The target was Prophage pi2 protein 38, from Eubacteriales.

Target sequence: MTQIELCNQLKTIGYPVAYHHFTTSPDPPYIVYIRTTDDNISSDYKVHGKFKNYQVELYTVKKDLEAERKIEEILNTIDPEYKTFEEYIQSEQMYQVVYQIKVIERR

Starting nanobody, numbered sequentially along the chain: QVQLVESGGGLVQAGDSLRLSCAASGRHITFYAMGWFRQAPGKERERVASIEIFDDSTDYADSVKGRFTISRDNAKRTLYLQMNTLKPEDTAVYYCAAKHGEDYDYWGQGTQVTVSS

Folding the sequences together gives this model.
């Protein structure tokens, strides 16, 4: 799965999606995704493929289980072992749910 | 517009302790890792300590292990470096840095630490 393919899947949810940041942040809900440091565990068994790490960030005004479900349905098809972290951002008055995923990028 | 601002540097004697602070200001951005780097005159910048934000995993350069401790205050979005048993070799400009992408893309202006013998 490529970065473009990940972006397109996230866009199917119907919220604004940006890589890294929005120039001007939209009203929530919105999604930011970003590639993180490459994983040194790229395996000897997949010499021509490697893991790419992404962080997917969901921003909502209130706790929004439906928005979370929509993202999680996509992530379960990509990396069912994704990690989830949640925070309420007082300065922005928003909930943030952060998903960390590993994606196999094929040649 | 996100800025990292270091504080707590200064002139101290060998064996003293200092605590550096780094506060994030401006628009909220979620970092997944932060770190302290240092650069002495004429040398390349080196990583001193780093912390993964979500699981608090830490890593240290060999030259500072056991003497320096990185920590953070989640509520204040503040990163700390406790520097104990300072040596003249620790003299450098210390930088706070953070990752939101593949690399450390957010840097502070630096704070001078000078350790006299």
């Amino acid at each position: 799965m490529t970065q473009i393919e990940l972006c397109n899947q996230l866009k199917t949810i119907g919220y604004p999606v940006a890589y890294h940041h929005f120039t001007t942040s939209p009203d929530p809900p919105y999604i930011v995704y970003i590639r993180t440091t490459d994983d040194n565990i790229s395996s000897d068994y997949k010499v021509h493929g490697k893991f790419k790490n992404y962080q997917v960030e969901l921003y909502t005004v209130k706790k929004d289980l439906e928005a979370e479900r929509k993202i999680e349905e996509i992530l379960n098809t990509i990396d069912p072992e994704y990690k989830t972290f949640e925070e309420y951002i007082q300065s922005e008055q928003m909930y943030q749910v952060v998903y960390q995923i590993k994606v196999i990028e094929r040649r | 517009q996100v800025q990292l601002v270091e504080s707590g540097g200064g002139l101290v004697q060998a064996g003293d302790s200092l605590r550096l602070s780094c506060a994030a200001s401006g628009r909220h951005i979620t970092f997944y890792a932060m770190g302290w780097f240092r650069q002495a005159p004429g040398k390349e910048r080196e990583r001193v300590a780093s912390i993964e934000i979500f699981d608090d995993s830490t890593d240290y350069a060999d030259s500072v292990k056991g003497r320096f401790t990185i920590s953070r205050d989640n509520a204040k979005r503040t990163l700390y470096l406790q520097m104990n048993t300072l040596k003249p070799e620790d003299t450098a400009v210390y930088y706070c840095a953070a990752k939101h992408g593949e690399d450390y893309d957010y840097w502070g202006q630096g704070t001078q630490v000078t350790v006299s013998s």

All structures and changes in binding described here were computed, not measured.

## Candidate 1: K99R

In the starting nanobody, the first template, CDR3 residue K99 hydrogen-bonded to target T37. The K99R candidate was predicted to bind more weakly and was dropped. It had no reliable pose. Arginine kept the positive charge, so its bulkier tip may have fitted poorly in this setting.

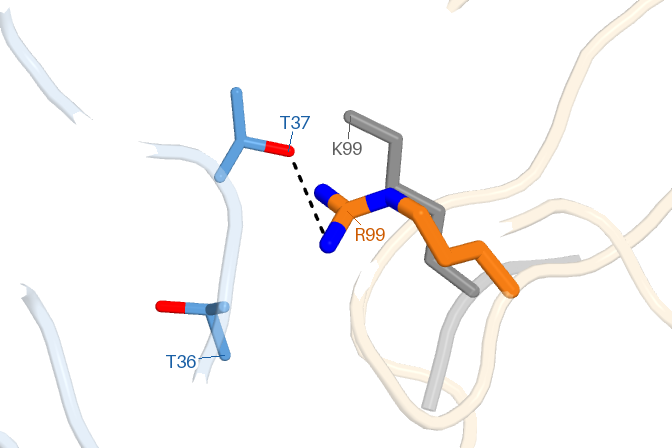
K99R near target T36 and T37, with the old side chain in gray, the new one in orange and target residues in blue. Dashes in these pictures mark polar contacts in a single prediction; the discussion ignores those that don't recur across predictions.

## Candidate 2: R27F and F54I

R27 in CDR1 hydrogen-bonded to target S25, while F54 in CDR2 rested against target F85, V98 and Q100. With R27F and F54I, predicted binding was far weaker, and the template stayed. No dependable complex emerged. Losing either the hydrogen bond or the flat aromatic surface could have been responsible.

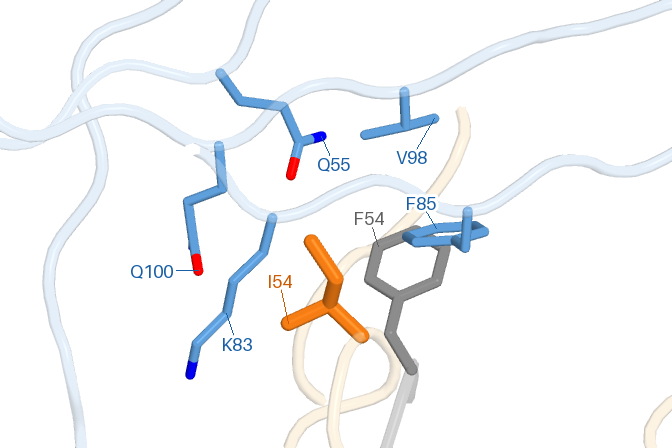
F54I beside target F85, V98 and Q100.

## Candidate 3: Y32I and F54R

Y32I removed a CDR1 tyrosine that lay against target T36 and hydrogen-bonded to T37, including its backbone. F54R replaced the ring beside target F85 and V98. The pair was predicted to bind much more weakly and was discarded, its pose uncertain. Isoleucine has no side-chain hydrogen bonding, and arginine may have suited the largely nonpolar patch poorly.

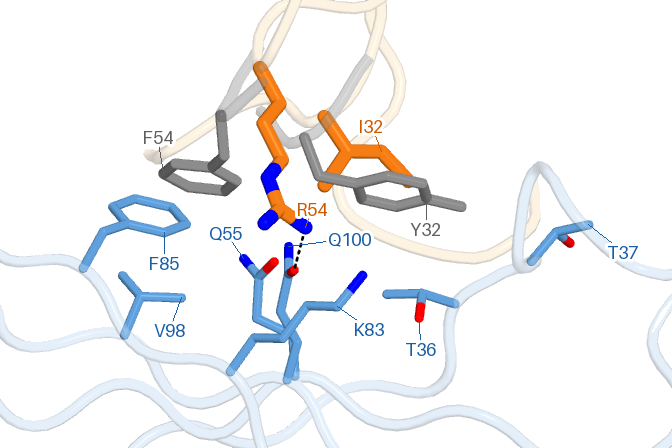
Y32I and F54R among target T36, T37, F85 and V98.

## Candidate 4: E102D

E102 in CDR3 packed against target R35, formed a salt bridge with it, and hydrogen-bonded to target T37 through its own backbone. Shortening it with E102D gave far weaker predicted binding, so glutamate stayed. The model could not place this candidate reliably. Since the charge was unchanged, reach or loop shape probably mattered.

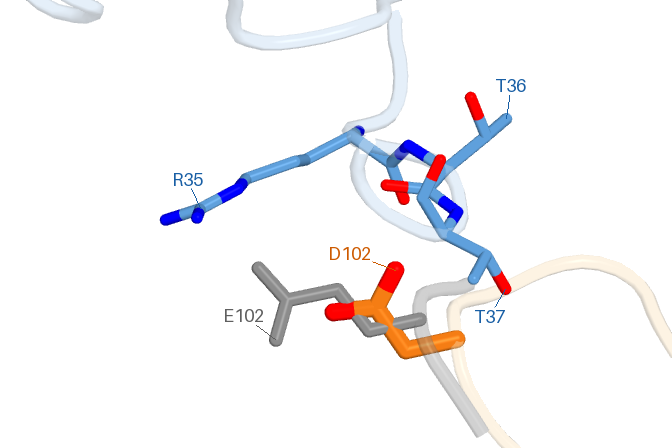
E102D next to target R35, T36 and T37.

## Candidate 5: Y32T

Y32T put a small polar residue in place of the tyrosine touching target T36 and T37. It was predicted to bind much more weakly and was rejected. With no trustworthy pose, the reason was uncertain, but threonine's short, branched side chain may have offered its hydroxyl in the wrong place.

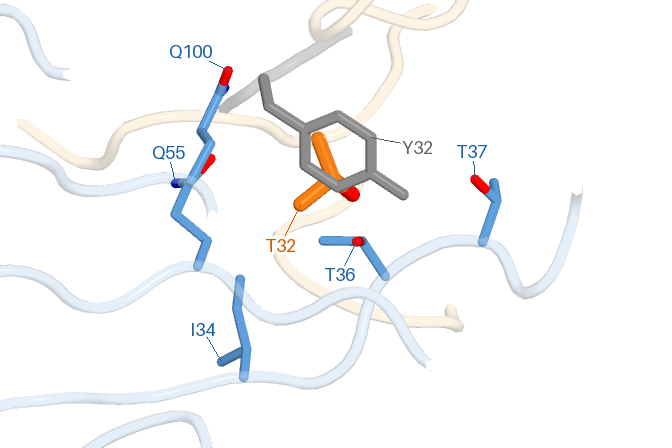
Y32T near target T36, T37 and Q55.

## Candidate 6: F54E and H100L

F54E placed an acid at the position facing target F85 and V98. H100L replaced a CDR3 histidine that packed against target H20 and I34 and hydrogen-bonded to target E57 and the H20 backbone. Predicted binding became far weaker, and neither mutation was kept. The pose was unresolved. A charge on a greasy patch and a greasy residue beside an acid were both plausible causes.

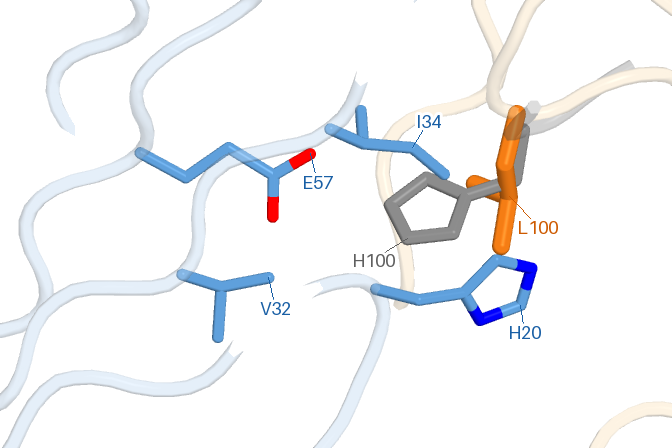
H100L, laid onto the template's pose, with target H20, V32, I34 and E57.

## Candidate 7: Y32N

Y32N swapped the tyrosine at target T36 and T37 for a small amide. This candidate was predicted to bind more tightly and became the template.

N32 still touched target T36 but lost the hydrogen bonds to T37. Elsewhere, the binder's T30 backbone gained a hydrogen bond to target Q55, its S50 gained one to target D39, and its E52 packed against target D38. The nanobody may have settled differently without the ring. Size alone could not explain this, given the threonine result, so asparagine's shape or backbone preferences probably contributed.

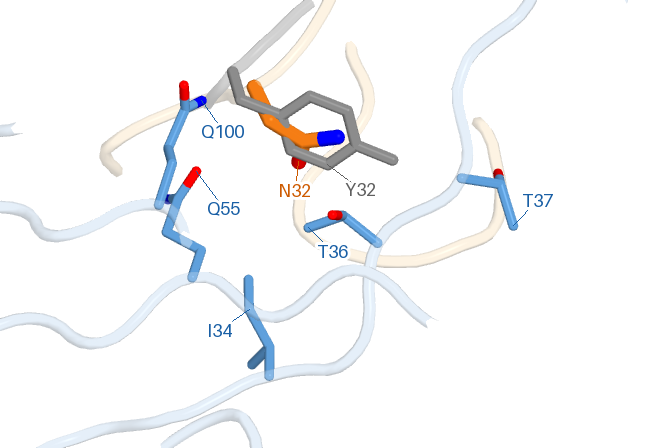
Y32N with target I34, T36, T37 and Q55.

## Candidate 8: K99A and H100Q

In the new template, K99 hydrogen-bonded to target T37 and formed a salt bridge with target D39, while H100 still met target H20, I34 and E57. Combining K99A with H100Q gave a candidate predicted to bind far more weakly, which was set aside. It lacked a convincing pose. Alanine could not reproduce lysine's polar contacts, and glutamine may have packed less well than histidine.

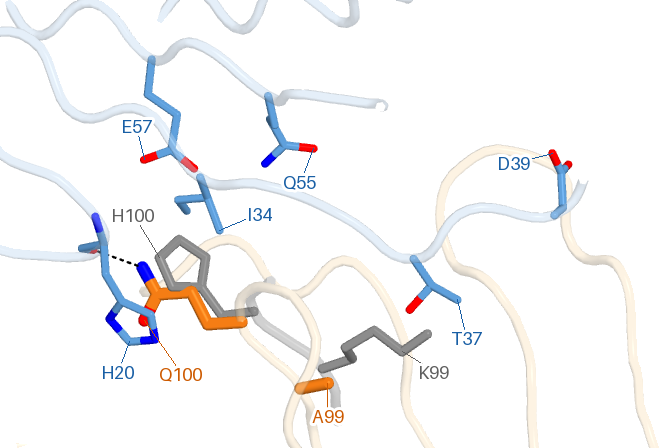
K99A and H100Q near target H20, I34, T37, D39 and E57.

## Candidate 9: K99N

K99N changed only the lysine that reached target T37 and D39. Binding was predicted to be much weaker, leaving the template unchanged. No reliable pose was found. Asparagine can hydrogen-bond, but it probably lacked the length and positive charge suited to this acidic stretch of the target.

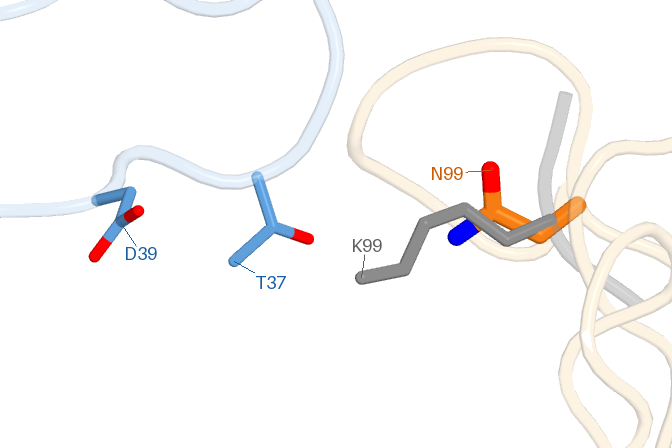
K99N beside target T37 and D39.

## Candidate 10: K99R and H100R

K99R replaced the lysine at target T37 and D39, and H100R the histidine at target H20, I34 and E57. Together they were predicted to bind more tightly, and both entered the template.

R100 preserved the contacts with target H20 and I34 and made a salt bridge to E57, while R99 only packed against target T37. The binder's N32 left target T36 and hydrogen-bonded to target Q55. Its T30 lost the bond to Q55 and its packing against target Q96. The new salt bridge was a plausible source of the gain, but H100R was never tried alone. Either it or N32 may have accommodated K99R, which had been unfavorable in the starting nanobody.

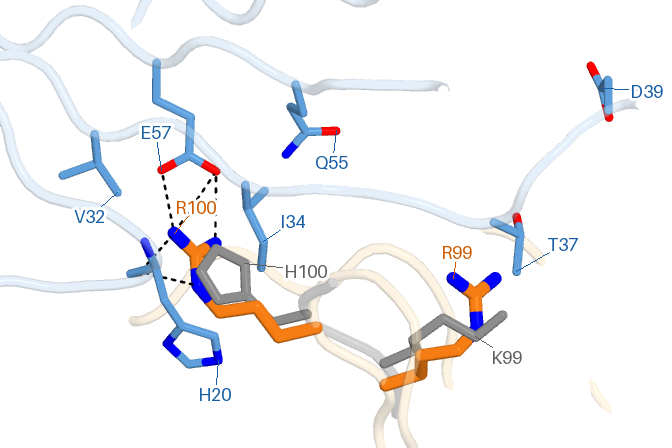
K99R and H100R with target H20, I34, T37, D39 and E57.

## Candidate 11: E102H and Y106N

E102 now lay against target R35 and T36, and Y106, also in CDR3, only grazed target H20. The candidate carrying E102H and Y106N was predicted to bind more weakly and was dropped. H102 merely brushed target R35, T36 and T37, and N106 made no lasting contact. Losing the packing and negative charge near R35 seemed the likelier cause, though the mutations were not separated.

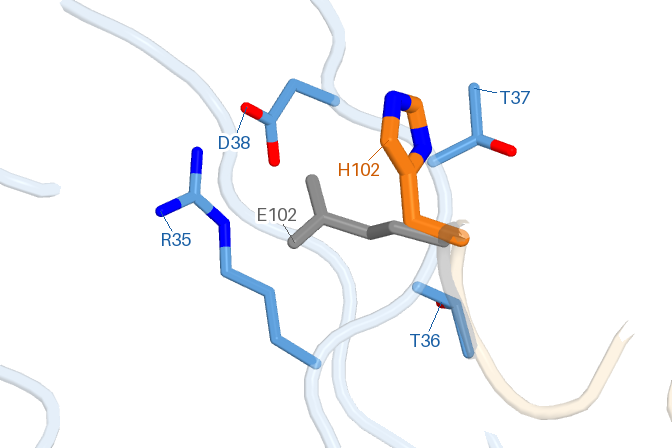
E102H near target R35, T36, T37 and D38.

## Candidate 12: F54Q and R100M

F54Q removed the ring lying against target Q55, F85 and V98, and R100M removed the arginine paired with target E57. Predicted binding was far weaker, so the template stood. The pose was uncertain. Methionine could mimic arginine's nonpolar stem but not its charge, and glutamine probably covered the hydrophobic patch poorly.

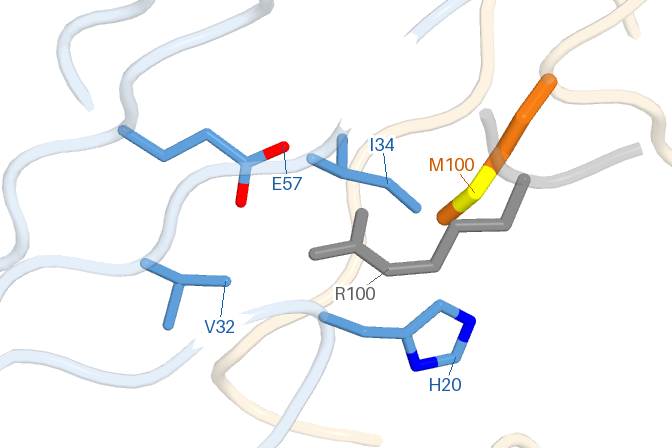
R100M with target H20, V32, I34 and E57.

## Candidate 13: T30S and Y106G

T30 in CDR1 hydrogen-bonded to target Q96, whereas Y106 had only a glancing contact with target H20. With T30S and Y106G, the nanobody was predicted to bind much more weakly, and both were discarded. No clear pose emerged, and the old contacts hardly explained so large a loss. Serine retained a hydroxyl, so glycine may instead have loosened the base of CDR3.

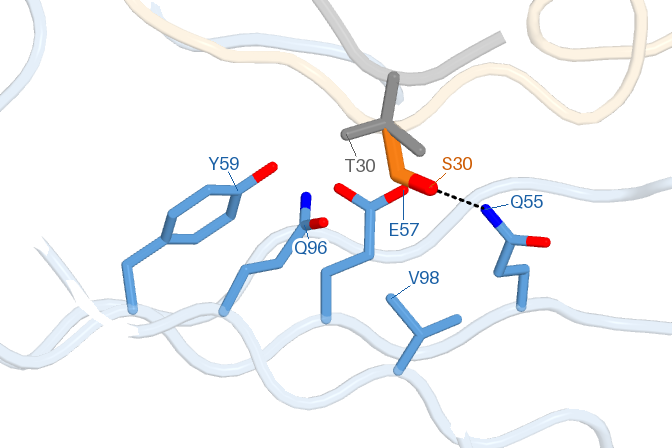
T30S near target Q55, E57, Y59 and Q96.

## Candidate 14: R99H

R99H shortened the residue packed against target T37. It led to much weaker predicted binding, and arginine was retained. H99 scarcely reached T37. As with asparagine, a shorter and largely uncharged side chain seemed a poor substitute for a long basic one.

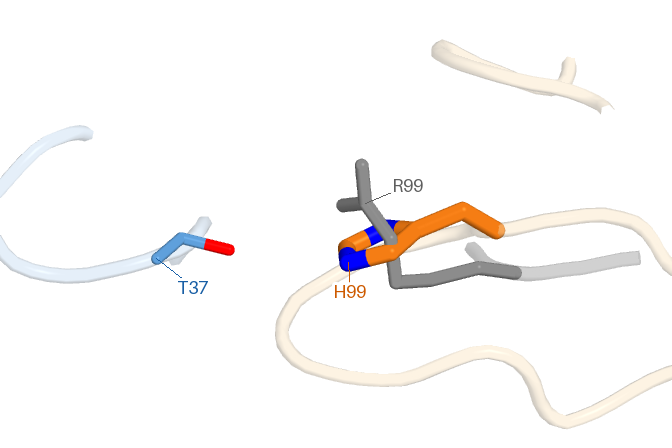
R99H beside target T37.

## Candidate 15: F54M and E102T

F54M altered the contact with target Q55, F85 and V98, and E102T the contact with target R35 and T36. This candidate was predicted to bind far more weakly and was not kept.

M54 lay against target K83, T84, F85 and Q100, no longer reaching V98. T102 still touched target R35 and T36 but carried no charge, and the binder's R100 stopped packing against target H20. The interface appeared to have shifted, which either mutation could have caused.

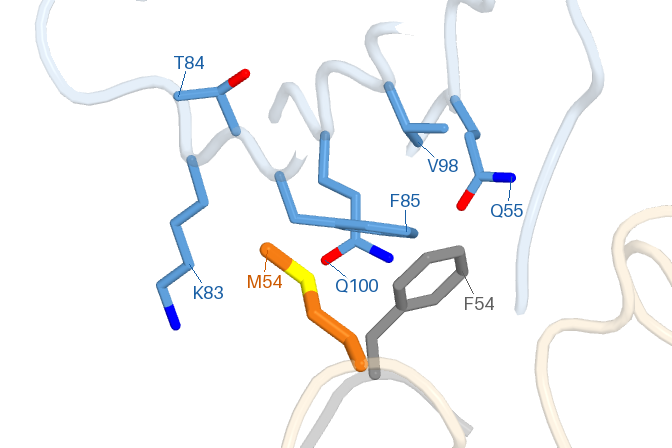
F54M among target K83, T84, F85, V98 and Q100.

## Candidate 16: T30M

T30M replaced the threonine hydrogen-bonded to target Q96 with a longer, nonpolar residue. Weaker binding was predicted, and threonine stayed. M30 packed against Q96 without the hydrogen bond, suggesting that extra surface did not compensate for the lost polar contact.

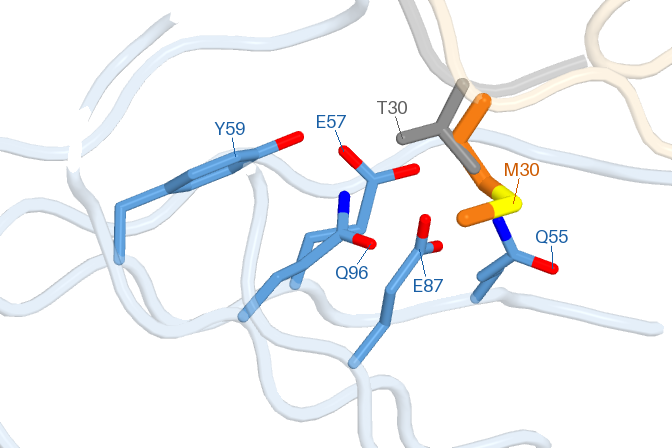
T30M near target Y59, E87 and Q96.

## Candidate 17: R99K and R100G

R99K restored lysine next to target T37, while R100G removed the side chain spanning target H20, I34 and E57. The pair was predicted to bind much more weakly and was rejected, with no dependable pose. Lysine had served in earlier templates, so suspicion fell mainly on glycine, which offered no side-chain packing or charge.

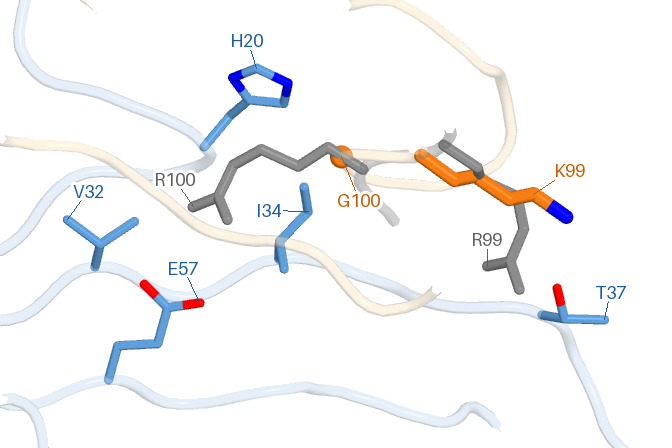
R99K and R100G with target H20, I34, T37 and E57.

## Candidate 18: F54K and R99A

F54K replaced the ring at target Q55, F85 and V98, and R99A truncated the arginine at target T37. Predicted binding was far weaker, and the template remained. K54 formed a salt bridge with target D39 instead of covering the hydrophobic patch, while A99 had no persistent contact. The new charge pair apparently could not offset those losses.

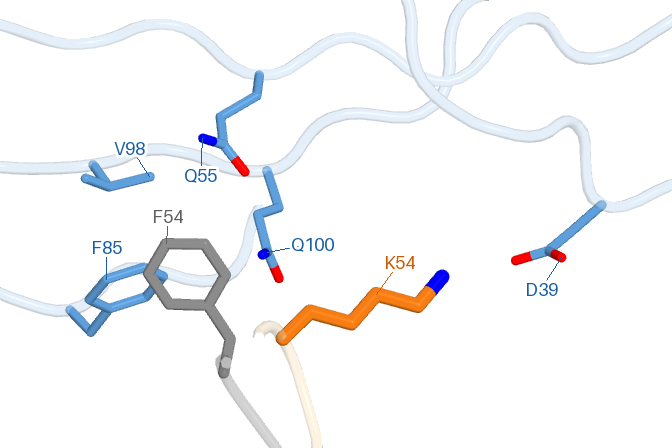
F54K with target D39, Q55, F85 and V98.

## Candidate 19: D55S and S57M

D55S and S57M changed CDR2 residues that had no consistent contact with the target. The candidate was predicted to bind more tightly, and both mutations were kept.

S55 still made no steady contact, but M57 packed against target N40, and the binder's F54 regained its contact with target Q100. The added packing may have helped, as may removing an acid from a loop near target D38 and D39. Their separate effects were unknown.

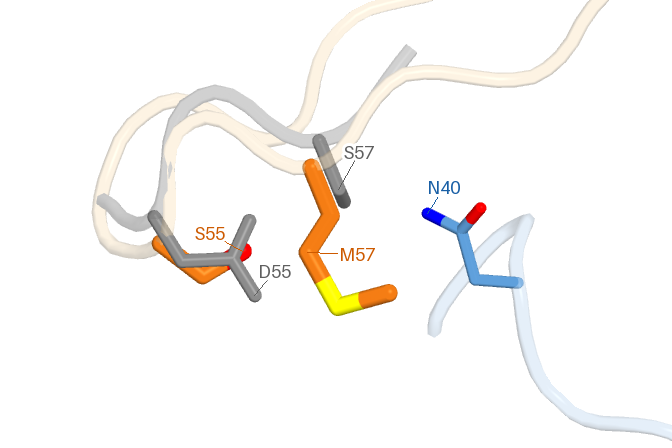
D55S and S57M with target N40.

## What the predictions favored

Candidate 19 was the best overall. It carried Y32N, D55S, S57M, K99R and H100R, had a confidently modelled interface, and was predicted to bind far more tightly than the starting nanobody.

Final sequence: QVQLVESGGGLVQAGDSLRLSCAASGRHITFNAMGWFRQAPGKERERVASIEIFSDMTDYADSVKGRFTISRDNAKRTLYLQMNTLKPEDTAVYYCAARRGEDYDYWGQGTQVTVSS

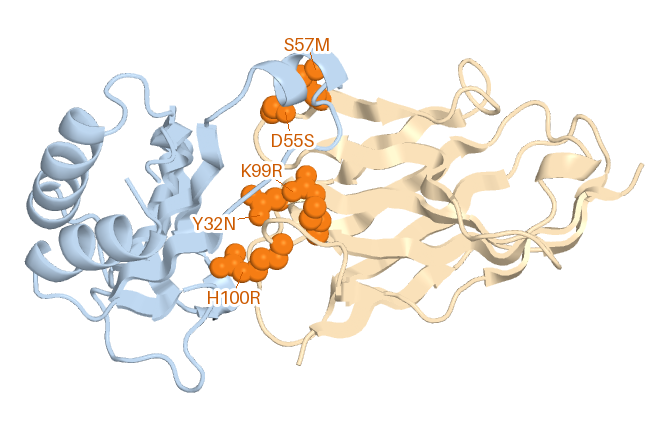
The final complex, with the target in pale blue, the binder in pale orange and side chains that differ from the start as orange spheres.

In CDR3, the predictions favored long basic residues at 99 and 100. In the final model, R99 hydrogen-bonded to the target's T37 backbone and paired with D39, while R100 packed against target H20 and I34 and paired with E57. Glutamate suited position 102, opposite target R35, and the binder's G101 made a backbone hydrogen bond with target T37. Target D39 also engaged the binder's R47, S50, E52 and Y104, none of which was varied.

In CDR1, the predictions favored threonine at 30 for target Q96 and asparagine at 32 for target Q55, with the untested H28 against target I89. In CDR2, they favored phenylalanine at 54 over target F85, V98 and Q100, although its replacements always came with another mutation. Methionine at 57, alongside serine at 55, extended the interface to target N40.

The changes to avoid, by these predictions, were short or neutral residues at 99, aspartate at 102, threonine at 32 and methionine at 30. Less certainly, they included nonpolar residues or glycine at 100, loss of the ring at 54, and small residues at 106.